Interviewer: What surface of the target does this minibinder cover?

Designer: A patch made mostly of loops on the competence protein ComK from Ectobacillus. All the structures and binding effects we discuss are inferred by computation, not observed.

Interviewer: The target sequence is: MKLTEYQICEYTIAFLPYAHPLYQTKILDTRGVFYSERTCKQLLDDACIRTGASYQGKREAIKRLLHIQRNLPIPLCWKRNICPIPSTSPNKWDCIWYCYAHVREVQAHGKKTLLRFTNGEELLLDCSPYYTKQQLQRAARILTHFQLCST

The starting binder is: MNEKLREIAESTEAVSELFEEFMRTGGSDAELERLMELLIDISKGADQVVHEIENNPEAFSAEEIAALREIRERLAEMYRELERRRRARQ

Here is the predicted structure of the unmutated complex.
Amino acid sequence: MKLTEYQICEYTIAFLPYAHPLYQTKILDTRGVFYSERTCKQLLDDACIRTGASYQGKREAIKRLLHIQRNLPIPLCWKRNICPIPSTSPNKWDCIWYCYAHVREVQAHGKKTLLRFTNGEELLLDCSPYYTKQQLQRAARILTHFQLCST
Amino acid sequence: MNEKLREIAESTEAVSELFEEFMRTGGSDAELERLMELLIDISKGADQVVHEIENNPEAFSAEEIAALREIRERLAEMYRELERRRRARQ
């Protein structure tokens, strides 16, 4: 029996909580929309483990190296710029994860943010455009740091 | 009990009865799809209660929180079985 489980990868655009009796996460992917029975945190931790460290381990390293304390972007692959970014606290029910490499544009939408991705998909974030731009800069800083250390 | 949670519990009991009748009789494809849609609607309501608990946990007892967990588990069980049945009919 083949078990097909979604794995965060370079094609992953965003993943977010989904209100459904079975599926807990909706995934926007360049290949289409996917659904998972695993939560966003479970998907992310699985991806972290595949890169050699738990989600908590990656968080601790980034906090100590770069002094980013809250709502940390999580680098999964420096070579392919795979770095999910949380829209708010990862413990909140409405936390959306968007992937650094796929963000094309950050637009103001009132006090909220409309993210436009490279494939034309859009997400409305319940946070300011300023905060969203800060989070993108944090992700870029994290990715650059680890890319330089690997040389 | 919180009024929304009571409504969700009542709806879950009602859909559970319809589910058990469907499983006993092997109802139509239309009944199958209707049950799956009803489960989704109830689950949306249950998620709203989860949101209320997260925003104001002092308004909910430990018993209410446990009841919601059991409701969500039961909804998932029923949906998974209906999905299995739908696949088998294809």

How do they meet?

Designer: The binder's second and third helices lie against the target loop from Ala19 to Tyr23, with outlying contacts to Glu37 and Trp93. Each step is compared with the best design so far, the reference.

Interviewer: Could mutating the binder's glutamate 73 to arginine weaken the interaction?

Designer: Unlikely; it is predicted to strengthen it, and this becomes the reference. Neither side chain holds a steady target contact from this spot on helix 3. Binder Glu83 newly rests against target Tyr23, but the contacts don't clearly explain the gain.

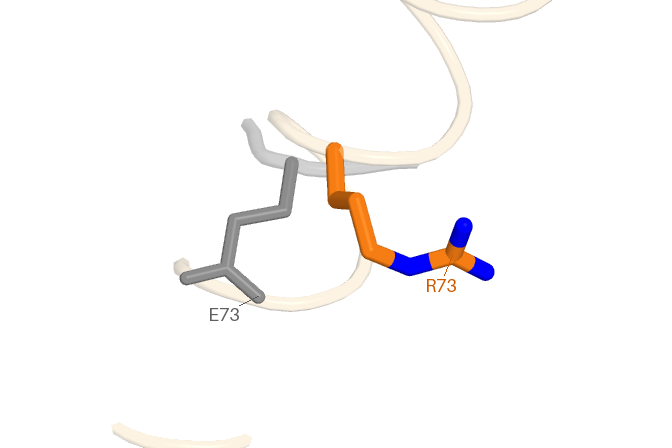
Glutamate 73 to arginine, with no target residue near enough to draw; close-ups show old side chains in gray, new in orange and target residues in blue. Only one of the repeated predictions is pictured each time, with dashes for its possible hydrogen bonds; a bond that most other predictions lack is treated as absent in the text.

Interviewer: Is tyrosine 79 to methionine, also on helix 3, favourable or unfavourable?

Designer: Strongly unfavourable, by prediction. The tyrosine hydrogen-bonds to target His20 and lies against His20, Pro21 and Leu22. With methionine, no reliable binding arrangement emerges, perhaps because it lacks both ring and hydroxyl.

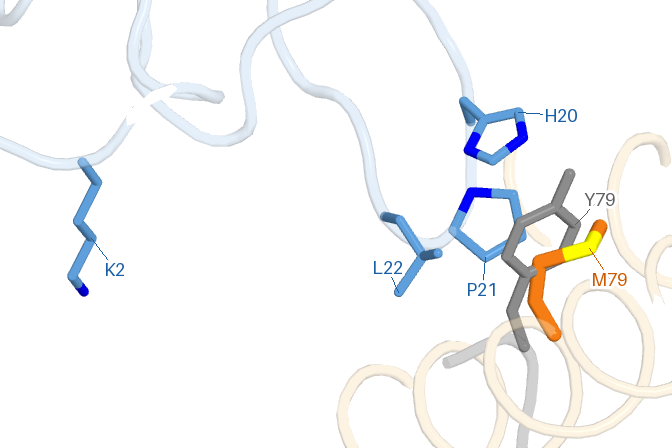
Tyrosine 79 to methionine, near target His20, Pro21 and Leu22.

Interviewer: How does isoleucine 40 to valine, on helix 2, compare with the reference?

Designer: It probably matches it. The shorter valine loses touch with target His20 but keeps Pro21, apparently enough here. Isoleucine stays.

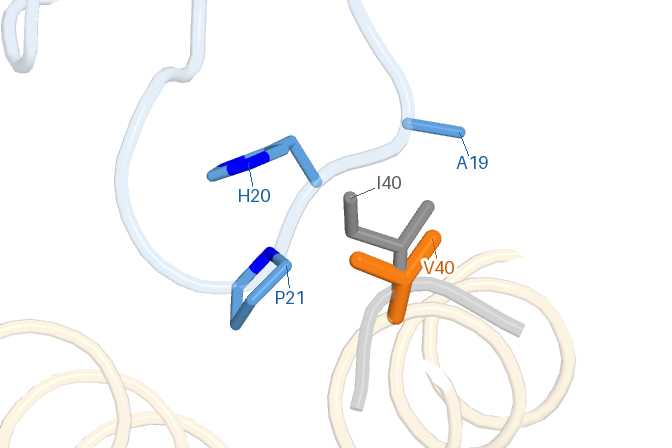
Isoleucine 40 to valine, near target Ala19, His20 and Pro21.

Interviewer: Which is predicted to bind more strongly, serine 43 to alanine or the reference?

Designer: The variant appears stronger in the prediction and is carried forward. Both residues sit on helix 2 against target His20 and Pro21. The serine makes no hydrogen bond in the reference, so a small nonpolar, helix-favouring side chain may suit this spot better.

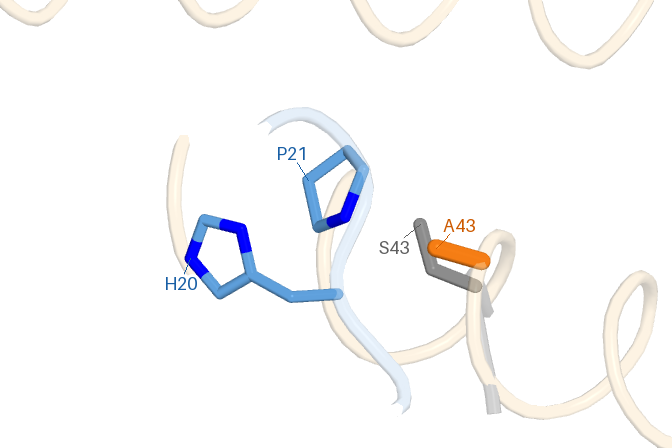
Serine 43 to alanine, beside target His20 and Pro21.

Interviewer: Could aspartate 47 to asparagine, a turn further along, weaken predicted binding?

Designer: Unlikely; it is expected to strengthen it greatly, giving a new reference. Aspartate only rests against target Ala19. Asparagine hydrogen-bonds to the backbone of Tyr18, His20 and Tyr23, bonds to Gln24, and nestles against Gln24 and Trp93. Its neutral amide can donate hydrogen bonds as well as accept them, which plausibly suits this loop. The pose shifts too: binder Gln48 reaches Trp93 and binder His51 bonds to the Pro90 backbone, while binder Arg80 loses its salt bridge to Glu37.

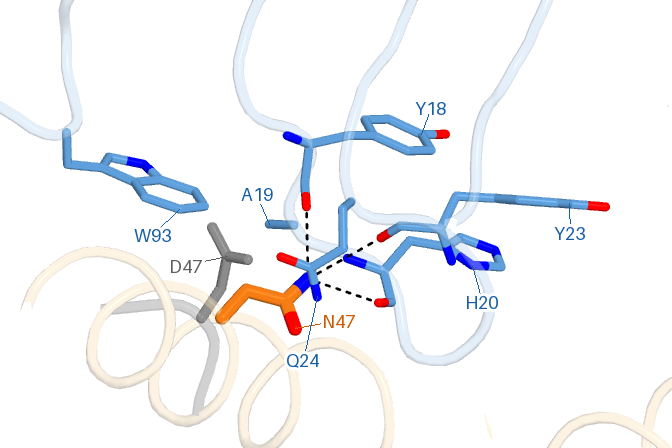
Aspartate 47 to asparagine, with the old binder laid onto the new pose, among target Tyr18, His20, Tyr23, Gln24 and Trp93.

Interviewer: Would you call lysine 44 to leucine favourable or unfavourable?

Designer: Neither; it looks neutral. On helix 2, leucine keeps lysine's contact with target Ala19 and adds Trp93, but the extra nonpolar contact brings no evident benefit. Lysine stays.

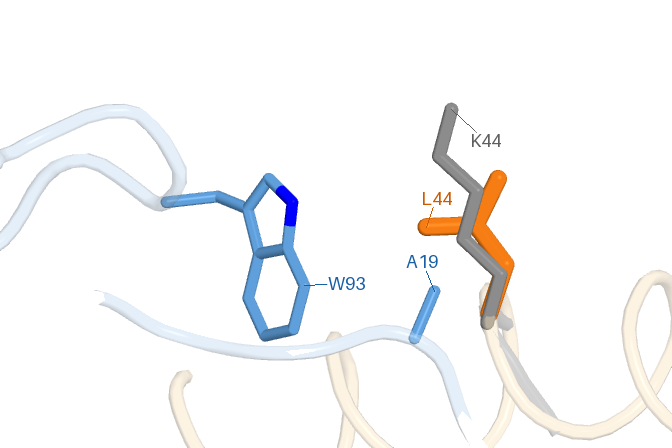
Lysine 44 to leucine, near target Ala19 and Trp93.

Interviewer: Evaluate leucine 39 to alanine, on the same helix.

Designer: It probably performs like the reference, which stands. Both residues merely graze target Pro21, so the leucine's bulk seems to add little.

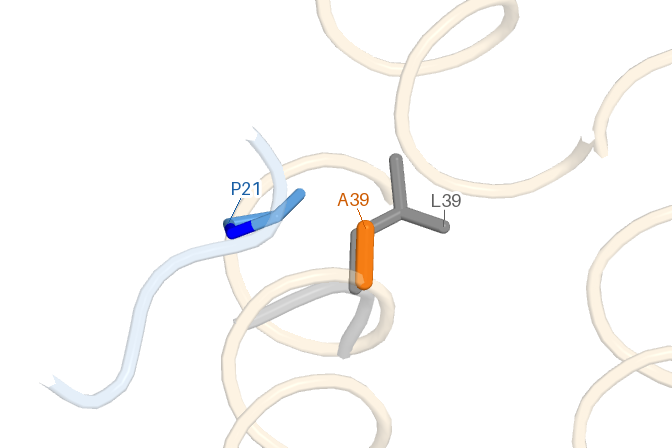
Leucine 39 to alanine, near target Pro21.

Interviewer: Rank glutamate 83 to lysine against the reference.

Designer: They look equivalent. Late in helix 3, glutamate now only brushes target Leu22, and lysine has no lasting contact. Charge seems unimportant at this edge, and the mutation isn't kept.

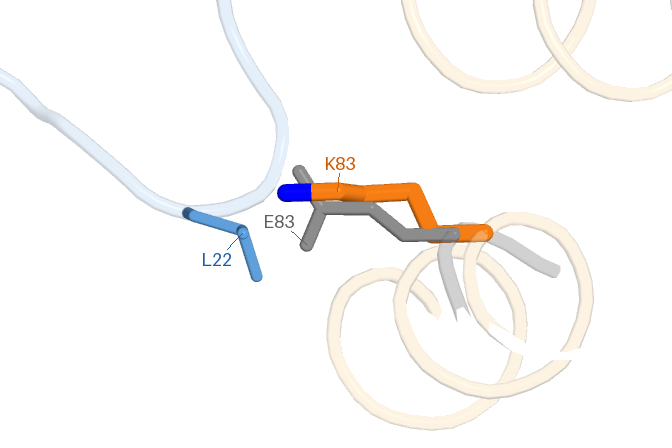
Glutamate 83 to lysine, near target Leu22.

Interviewer: Could glutamate 83 to glutamine weaken the interaction?

Designer: Unlikely; it is expected to stay similar. Glutamine skims target Leu22 as glutamate does. Negative, positive and neutral side chains all fare alike here, so glutamate remains.

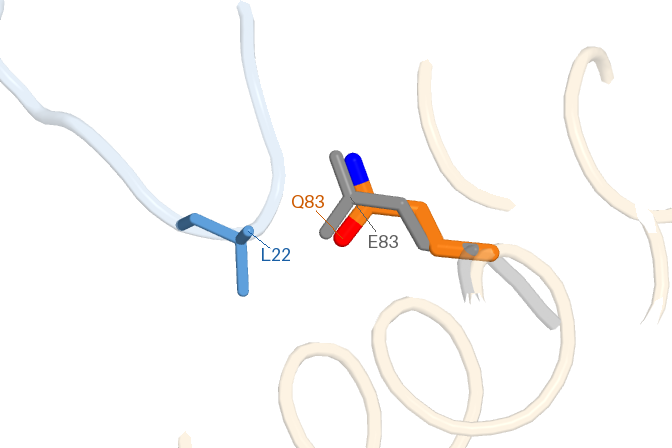
Glutamate 83 to glutamine, near target Leu22.

Interviewer: Is glutamate 54 to tyrosine, toward the end of helix 2, favourable or unfavourable?

Designer: It is predicted to be unfavourable. Glutamate lies against target Thr39 and Lys41, with a hydrogen bond to Thr39 and a backbone-mediated one to Lys41. Tyrosine leans on Lys41 and Gln42 but makes neither bond. Binder Val50 gains contact with Gln24 and binder Asn55 bonds to Lys41, yet these apparently cannot replace the carboxylate's polar fit.

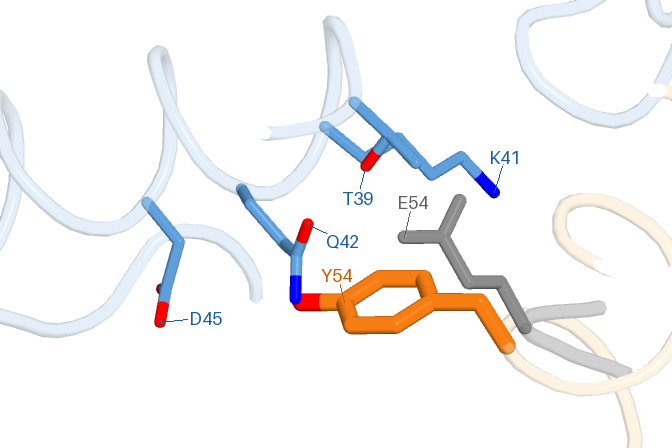
Glutamate 54 to tyrosine, near target Thr39, Lys41, Gln42 and Asp45.

Interviewer: How does arginine 72 to glutamine measure up?

Designer: It probably matches the reference. From helix 3, either side chain only just reaches target Gln24, so there seems little to gain or lose. Arginine stays.

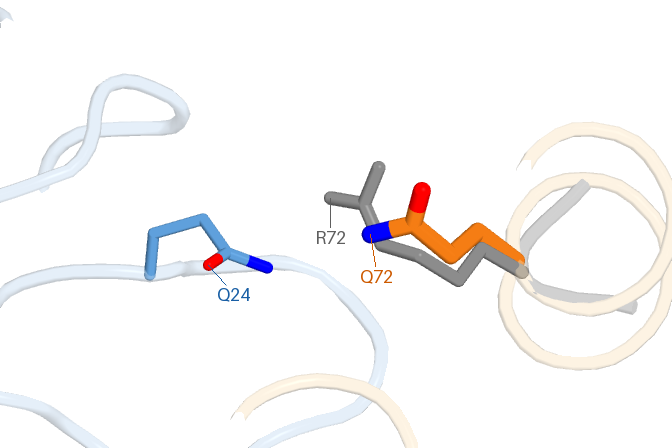
Arginine 72 to glutamine, near target Gln24.

Interviewer: Which is expected to bind more strongly, tyrosine 79 to lysine or the reference?

Designer: The reference, by a wide predicted margin. As with methionine, no dependable pose is found. A flexible, charged chain seems a poor substitute for a ring that covers target His20, Pro21 and Leu22.

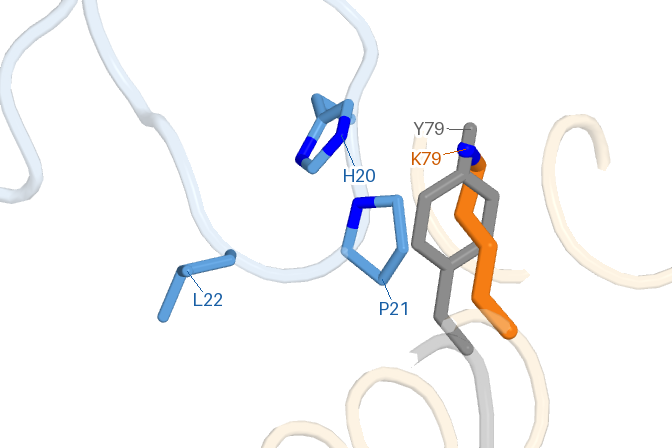
Tyrosine 79 to lysine, near target His20, Pro21 and Leu22.

Interviewer: Could isoleucine 40 to valine weaken predicted binding in the current reference?

Designer: Unlikely; it should again stay similar. Isoleucine now touches only target Pro21, and valine does the same. The reference is unchanged.

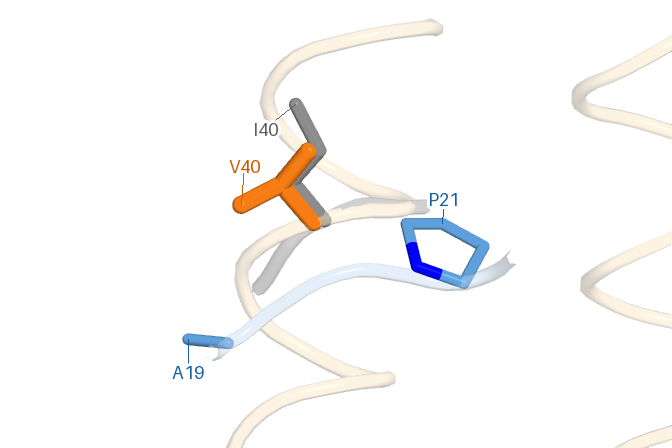
Isoleucine 40 to valine, near target Ala19 and Pro21.

Interviewer: Is tyrosine 79 to aspartate favourable or unfavourable?

Designer: Unfavourable in the prediction, though less severely than methionine or lysine. Aspartate keeps target Pro21 but loses His20 and Leu22. Binder Arg80 also leaves Leu22, while binder Ile40 picks up Ala19. All three replacements suggest that tyrosine's ring and hydrogen bond matter, though the contacts don't explain why aspartate suffers least.

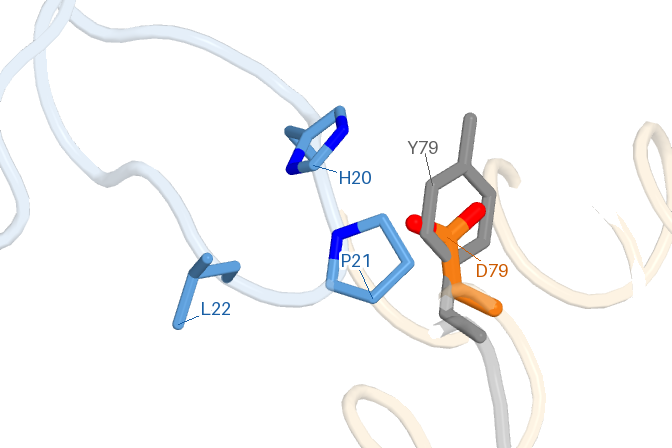
Tyrosine 79 to aspartate, near target His20, Pro21 and Leu22.

Interviewer: Assess glutamine 48 to glutamate, on helix 2.

Designer: It probably ties with the reference. The two have nearly the same shape and both lie against target Trp93, which seems to tolerate the charge. Glutamine stays.

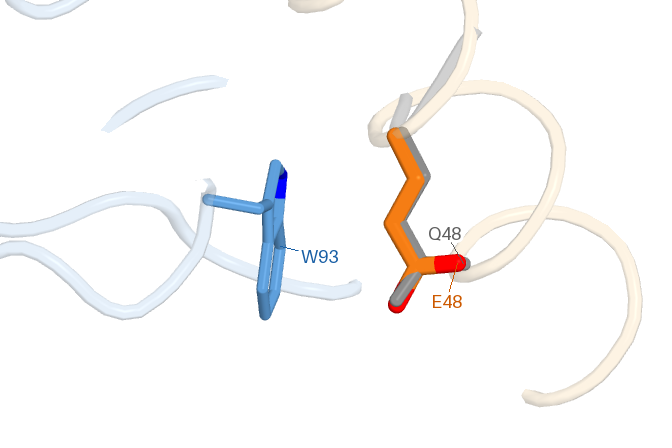
Glutamine 48 to glutamate, beside target Trp93.

Interviewer: Where does arginine 80 to leucine rank?

Designer: It looks level with the reference, which stands. Both side chains reach from helix 3 to target Leu22. With the Glu37 salt bridge already gone, arginine presumably offers mainly nonpolar contact, which leucine also supplies.

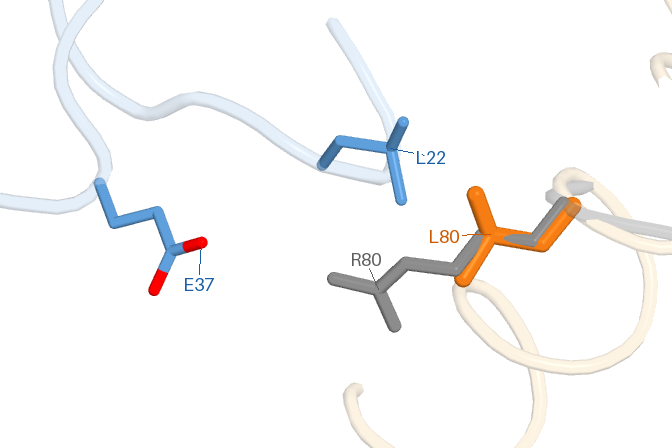
Arginine 80 to leucine, near target Leu22 and Glu37.

Interviewer: Could histidine 51 to proline weaken the interaction?

Designer: Yes, it is predicted to weaken it greatly. Histidine hydrogen-bonds to the backbone of target Pro90, Asn91 and Lys92, and fits against Asn91, Lys92 and Trp93. Proline retains only Trp93. It cannot donate hydrogen bonds and may distort helix 2: binder Asn47 loses Gln24, and binder Glu54 loses its bond to Lys41, although binder Asn55 gains one there.

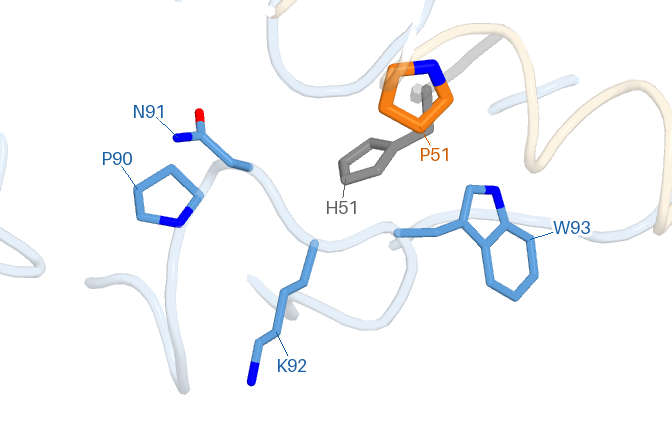
Histidine 51 to proline, beside target Pro90, Asn91, Lys92 and Trp93.

Interviewer: Which design is best overall?

Designer: The one carrying glutamate 73 to arginine, serine 43 to alanine and aspartate 47 to asparagine. It is predicted to bind far better than the start, with a confidently modelled interface.

Its sequence is: MNEKLREIAESTEAVSELFEEFMRTGGSDAELERLMELLIDIAKGANQVVHEIENNPEAFSAEEIAALREIRRRLAEMYRELERRRRARQ

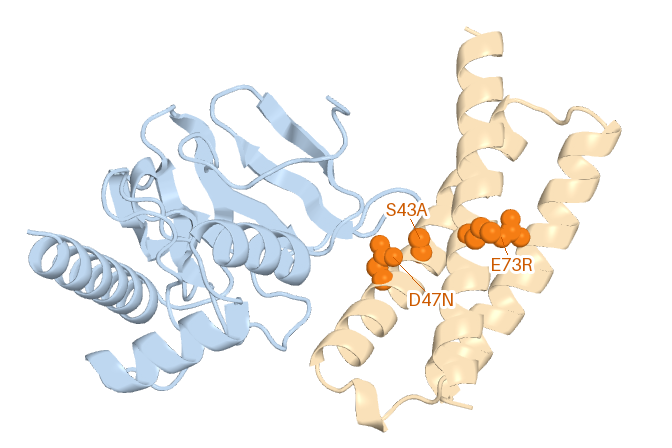
The final complex, with the target pale blue, the binder pale orange and side chains that differ from the start as orange spheres.

Interviewer: So what does this target want from a binder?

Designer: The predictions favour polar side chains that hydrogen-bond to its loop backbones: asparagine at binder position 47 for the Tyr18 to Tyr23 loop, and histidine at 51 for Pro90 to Lys92. They also favour tyrosine at 79 over target His20, Pro21 and Leu22, small nonpolar alanine at 43, and glutamate at 54 beside target Thr39 and Lys41. Arginine at 73 appears to help without steady contact. Binder positions 39, 40, 44, 48, 72, 80 and 83 tolerate the mutations tried. The predictions argue against aspartate at 47, proline at 51, tyrosine at 54, and methionine, lysine or aspartate at 79.